Researcher: The target is a DUF1893 domain-containing protein from a Thermoprotei archaeon, possibly just one domain of it.

Its sequence is: MLKEDLKLAKRILNERKLSLVIVKNGTVLYESSASGIVDLVKAVISLKHKMWESSVADKVVGKAAALLLAYSKVKGVFAEVLSESGLRVLAENNIEFEFKKLVPVILDREKRTVCPFERLTLRVQSPEEAYRILRSLV

The starting design, a 65-residue minibinder, is: NKEEENYEEGIELIRKAQKIVEEIGDDDEDFSFKIDSNKLKSGKEFLKEAQKILKEAIEEYLKKN

Modelled complex:
């Protein structure tokens, strides 16, 4: 069940060129092609506890995204790009995960600076606190 | 702190594994790293998982070269 959901999410992400796909029990709960974390925040707000035990494929997972995924109690994650702090959060919250590329930090491609949402969660350890902060900004 | 040192060492092993896979040339498009966090209770267990990942990367490199 979980591996099948994650495989479906990965396939849809790649084939439809999306940035976020959420699957639960063989059903796509959410998909988005918009870049950045805002769509993940919107998905968490909209789906609430439907996120529990879901499988998520995401193009870019930093610490902020990983904390939201932990808050949502997802069961599995695929990340095309995963930051080192994001990896730590997923591992510490017992979320099974796959990734293609590990990077030190998530940067703003155009400015070569740390992504603003990554800066806001830099010292946040609690998934609940991360949700409160990120929700307030979208 | 030994827990943090073990975790940092594990990350370093994963970085090495990534560099090895990158050296396969034309990047192996089907390869992804997989971590089963359900069995990880400590930095030592994370380090063991990272060692396994490095071994898998070496095996993939040898298979392709």

What does the site look like?

Modeller: The target presents a helix bearing E84, L87, R88 and A91, a loop around N94, and a strand running through E96, F97, E98 and F99 towards L102. The binder lays its first helix across this surface and pairs a strand with the target's. All structures and binding effects here are computational predictions, with no experimental measurements behind them.

Researcher: Each trial edits the binder and is compared with the best design so far. Is R15->P with L40->N an upgrade?

Modeller: No, a large predicted downgrade. R15, in the first helix, forms a salt bridge with target E84, while loop residue L40 only grazes target A91 and N94. The variant has no reliable pose, so its contacts are unknown. Proline removes the charge and tends to break helices, making it the likelier cause.

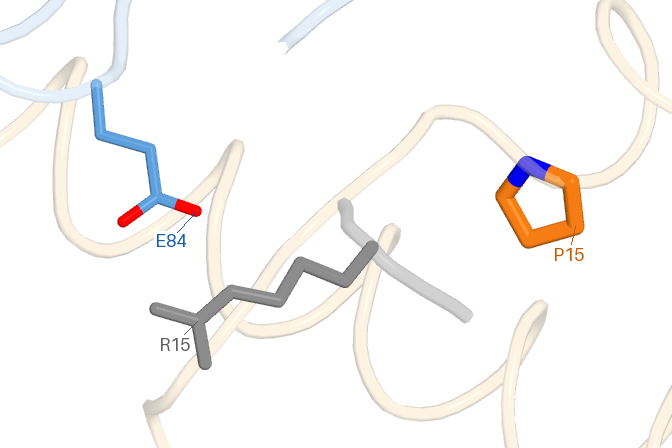
R15->P near target E84, with the variant laid onto the earlier pose; in close-ups the old side chain is gray, the new one orange and target residues blue. Here and below, any dashes link polar atoms that lie close in one sampled model; only those that persist from model to model count as bonds in the text.

Researcher: Determine whether binding rises after R15->M and Q18->R.

Modeller: No, predicted binding falls. M15 rests against target V103 and P104 but cannot replace the salt bridge to target E84. A turn along the helix, R18 keeps contact with target K101 but loses glutamine's packing and backbone hydrogen bond with target L102. Either loss could matter.

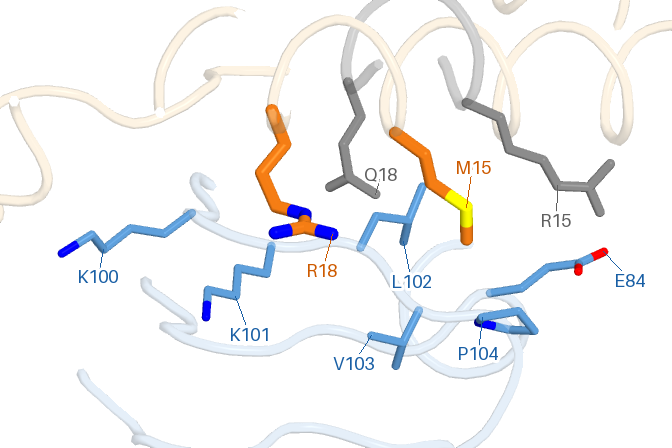
R15->M and Q18->R with target E84 and K100 through P104.

Researcher: State whether E4->D with N38->R is favourable or unfavourable for binding.

Modeller: Favourable in the predictions, and both edits carry forward. D4, in the first helix, preserves the salt bridge to target R88. In the loop after the strand, N38 hardly reaches target N94, whereas R38 packs against target E96 and forms a salt bridge with it. That pairing plausibly outweighs the nearby positive charge of target K75, though the edits are not separated.

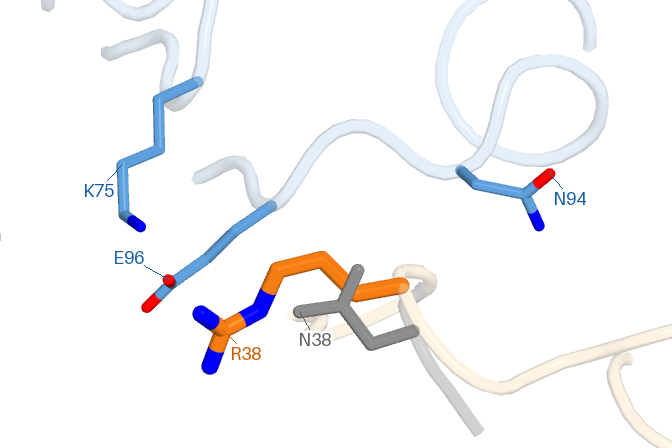
N38->R with target K75, N94 and E96.

Researcher: Is E3->Q with R38->Y an upgrade?

Modeller: No, a predicted downgrade. Position 3 only brushes target R88 either way. Y38 gives up the packing and salt bridge with target E96, and binder S37 loses its backbone hydrogen bond to target N94. This supports the idea that a positive charge suits position 38.

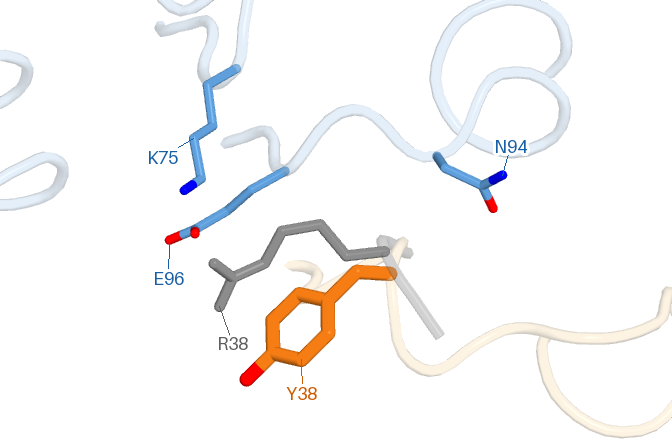
R38->Y with target K75, N94 and E96.

Researcher: Does binding rise after K34->E and L40->R?

Modeller: No, it is predicted to fall. On the strand, E34 still packs against target E98 and gains a salt bridge to target K3, but it puts two negative charges side by side. In the best design so far, L40 makes a backbone hydrogen bond to target N94; R40 loses it, and binder S37 loses its own. Both repulsion and a loosened loop could contribute.

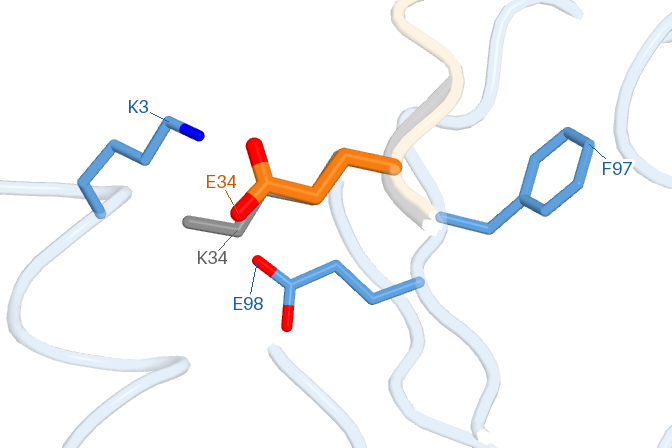
K34->E with target K3, F97 and E98.

Researcher: Is E3->Y with K34->S favourable or unfavourable?

Modeller: Neither; it looks neutral in the predictions, so neither edit is kept. Y3 trades a glancing contact with target R88 for one with target E92. The short S34 gives up lysine's packing on target E98, which suggests that this contact is dispensable.

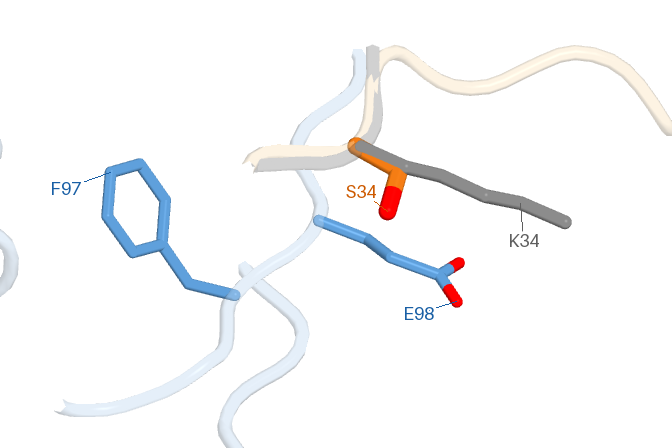
K34->S with target F97 and E98.

Researcher: Is I11->K with E29->D an upgrade?

Modeller: No, a large downgrade is predicted. I11, in the first helix, packs against target E84 and L87. Lysine gains a salt bridge to the former but leaves the latter. D29, in the loop before the strand, loses a backbone hydrogen bond to target K100, and binder S37 and L40 lose theirs to target N94. A charge may be a poor substitute for hydrophobic packing at position 11.

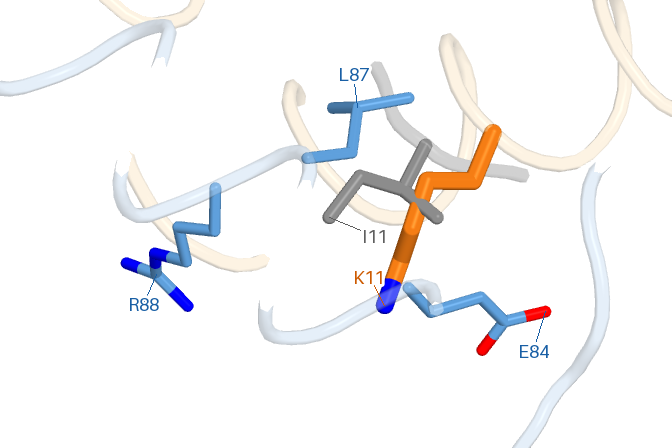
I11->K with target E84, L87 and R88.

Researcher: Determine whether binding rises after R15->Y and Q18->P.

Modeller: No, predicted binding falls sharply. The edits remove the side chains that pair with target E84 and hydrogen-bond to target L102, and no dependable pose emerges. Proline may also distort the first helix.

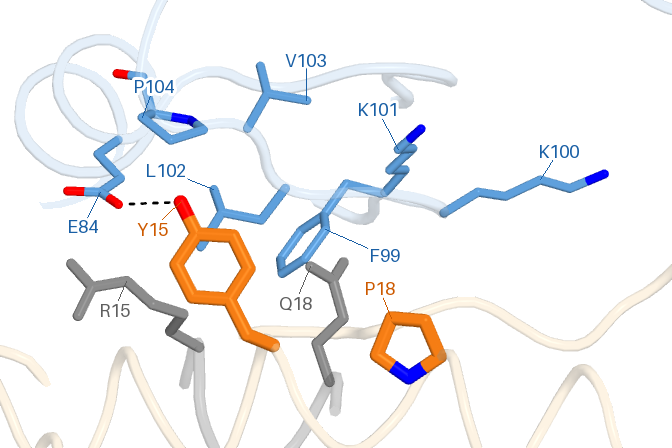
R15->Y and Q18->P with target E84 and F99 through P104.

Researcher: State whether S37->A with A57->M is favourable or unfavourable.

Modeller: Favourable, as modelled, and both join the best design so far. Loop residue A37 loses serine's hydrogen bonds to the backbone of target L90 and I95, but keeps its packing on target A91 and its backbone bond to target N94, which it now also packs against. Binder I14 gains contact with target L102. Position 57, in the second helix, has no lasting target contact either way. Alanine may fit more snugly, or methionine may support the fold; the contacts don't settle it.

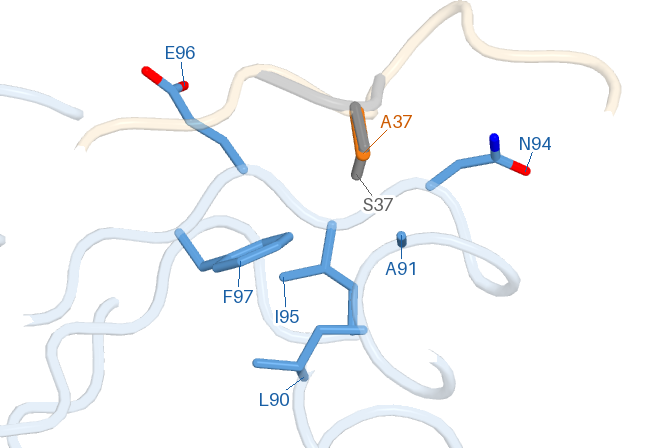
S37->A with target L90, A91 and N94 through F97.

Researcher: Is Q18->L with S32->W an upgrade?

Modeller: No, a large predicted downgrade. L18 packs against target F99 and L102, but its side chain cannot hydrogen-bond to the latter's backbone. W32, just before the strand, exchanges a hydrogen bond to target E98 for packing on target K100. Binder I14 also loses target L102. The added hydrophobic bulk apparently fails to repay these losses.

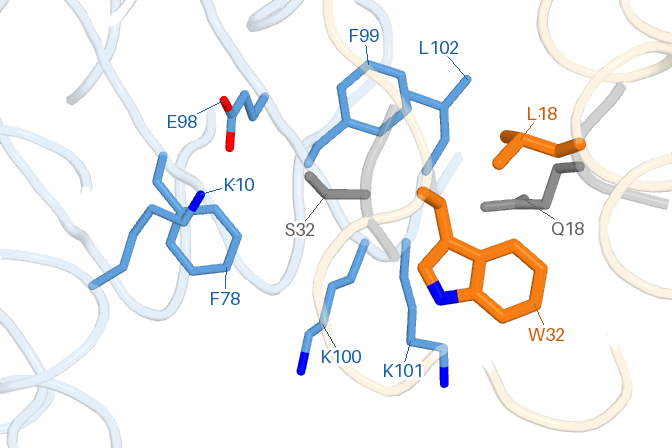
Q18->L and S32->W with target K10, F78 and E98 through L102.

Researcher: Does binding rise after E5->K and D27->E?

Modeller: No, it stays flat in the predictions, and the edits are dropped. Neither helix position 5 nor loop position 27 touches the target consistently, before or after, which probably explains why even a charge reversal matters so little.

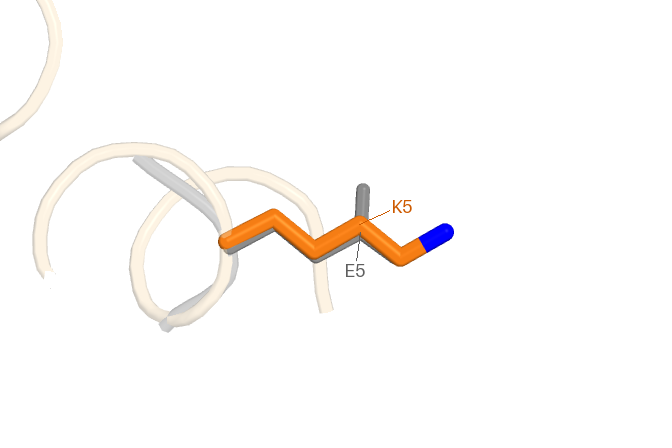
E5->K, with no target residue close enough to be drawn.

Researcher: Is I11->N with D36->V favourable or unfavourable?

Modeller: Unfavourable, by prediction. N11 keeps contact with target E84 and reaches target L102, but brings a polar group to a partly hydrophobic surface. V36, just after the strand, still packs on target E96 and removes a like-charge pairing, which ought to help. However, binder A37 and L40 lose their backbone bonds to target N94. As with lysine, replacing I11 is a plausible cause, though not an isolated one.

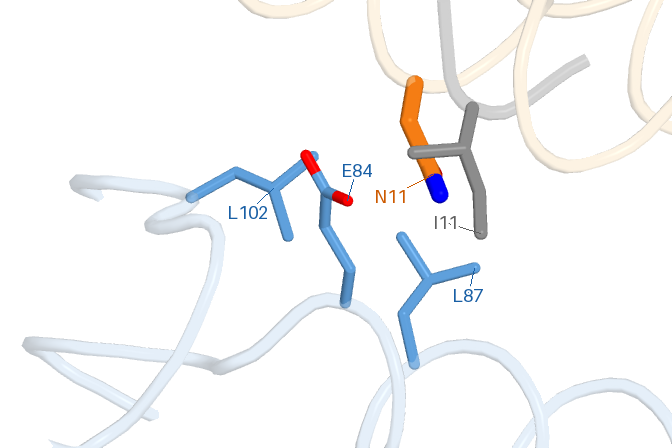
I11->N with target E84, L87 and L102.

Researcher: Is F33->D with I35->M an upgrade?

Modeller: No, a large computed downgrade. F33 and I35 pair backbone to backbone with target F99 and F97, respectively, and pack against those rings. The variant finds no convincing pose. A charged aspartate in this hydrophobic seam is the likelier problem, although flexible methionine may also support a strand less well than isoleucine.

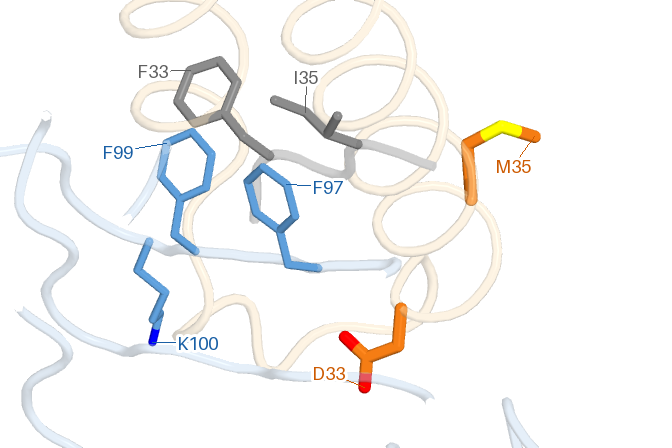
F33->D and I35->M near target F97, F99 and K100, with the variant laid onto the earlier pose.

Researcher: Determine whether binding rises after F33->L and F46->L.

Modeller: No, predicted binding falls steeply. L33 retains both backbone pairing and packing with target F99. In the second helix, F46 touches target L87 and A91, while L46 reaches only the alanine. The modest contact changes don't explain so large a drop; removing two aromatic rings together may leave the interface underfilled.

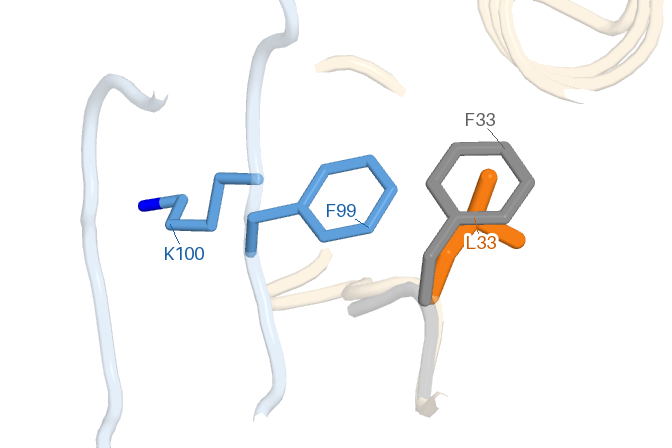
F33->L with target F99 and K100.

Researcher: State whether I14->V with E29->A is favourable or unfavourable.

Modeller: Neither; the predicted effect is neutral, and the best design so far stands. V14, in the first helix, packs on target F99 and L102 as isoleucine does. A29 loses the backbone hydrogen bond to target K100 at no evident cost, which points towards I11->K as the more harmful edit in its earlier pairing with E29->D.

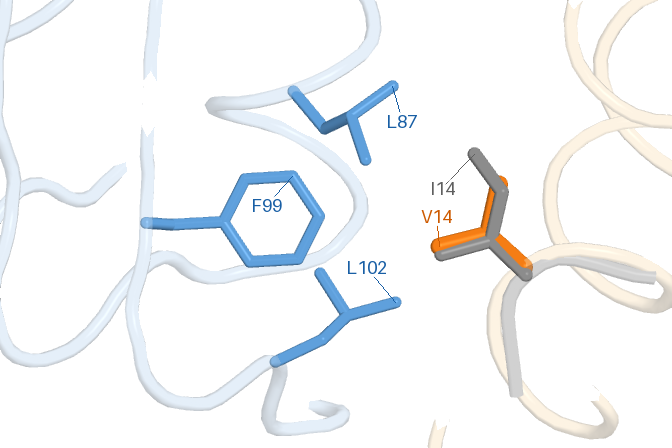
I14->V with target L87, F99 and L102.

Researcher: Is D36->N with F46->Y an upgrade?

Modeller: No, a large predicted downgrade. N36 keeps its packing on target E96 without the charge repulsion, but binder R38 loses its salt bridge to that glutamate. Y46 retains target L87 and loses target A91. That lost bridge, or a hydroxyl in a hydrophobic patch, could be responsible.

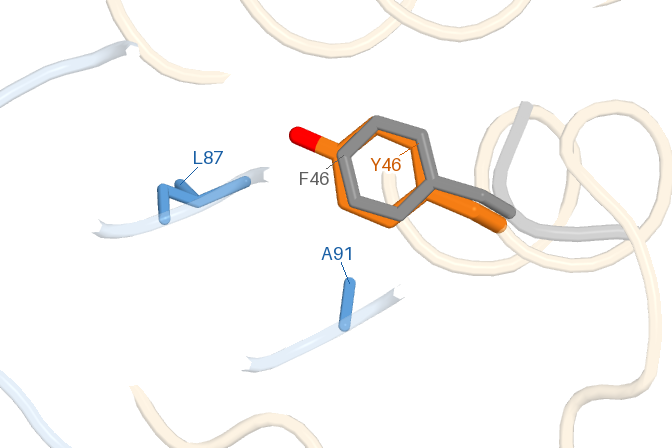
F46->Y with target L87 and A91.

Researcher: Does binding rise after L40->F and F46->L?

Modeller: Yes, it is predicted to rise, and both edits are kept. F40 preserves the backbone bond to target N94 and adds packing on target A91, while L46 leaves that alanine and stays on target L87. The new ring may fill space that the old one vacates. Since F46->L also appears in the poorly faring trial with F33->L, its partner edit seems to matter.

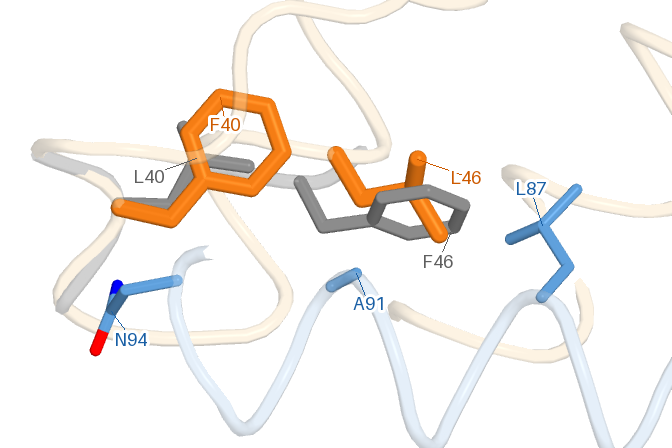
L40->F and F46->L with target L87, A91 and N94.

Researcher: Which design is best overall?

Modeller: The one carrying E4->D, S37->A, N38->R, L40->F, F46->L and A57->M. Its modelled interface is confident, and it is predicted to bind far better than the starting design.

Its sequence is: NKEDENYEEGIELIRKAQKIVEEIGDDDEDFSFKIDARKFKSGKELLKEAQKILKEMIEEYLKKN

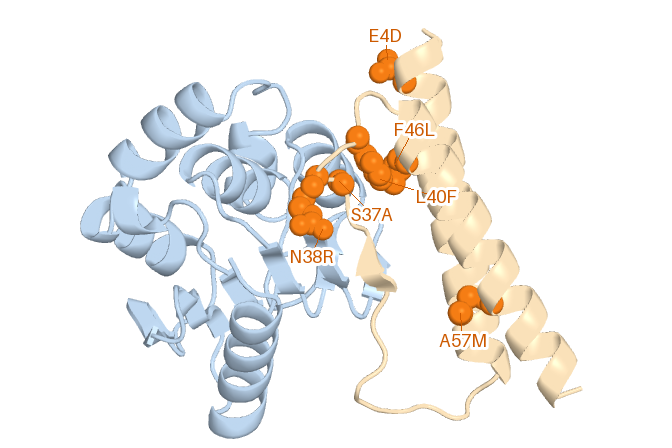
The final complex, with the target pale blue, the binder pale orange and side chains that differ from the start as orange spheres.

Researcher: What does this target want from a binder?

Modeller: The predictions favour a hydrophobic centre with polar contacts around it, though paired edits make each position's role an inference. At the centre, binder F33 and I35 pair with and pack against target F99 and F97. The first helix adds isoleucine at 11 and isoleucine or valine at 14. Near target L87 and A91, the favoured combination is a small A37, an aromatic F40 and L46, with the loop's backbone hydrogen-bonded to target N94.

Around that centre, the predictions favour an acid at binder position 4 for target R88, arginines at 15 and 38 for target E84 and E96, and glutamine at 18 for the backbone of target L102. Binder positions 3, 5, 27 and 29 look more forgiving. The changes to avoid are proline in the first helix, polar or charged residues at 11 and 33, shrinking F33 and F46 together, an acid at 34 beside target E98, and trading the peripheral salt bridges and hydrogen bonds at 15, 18, 32 and 38 for hydrophobic bulk.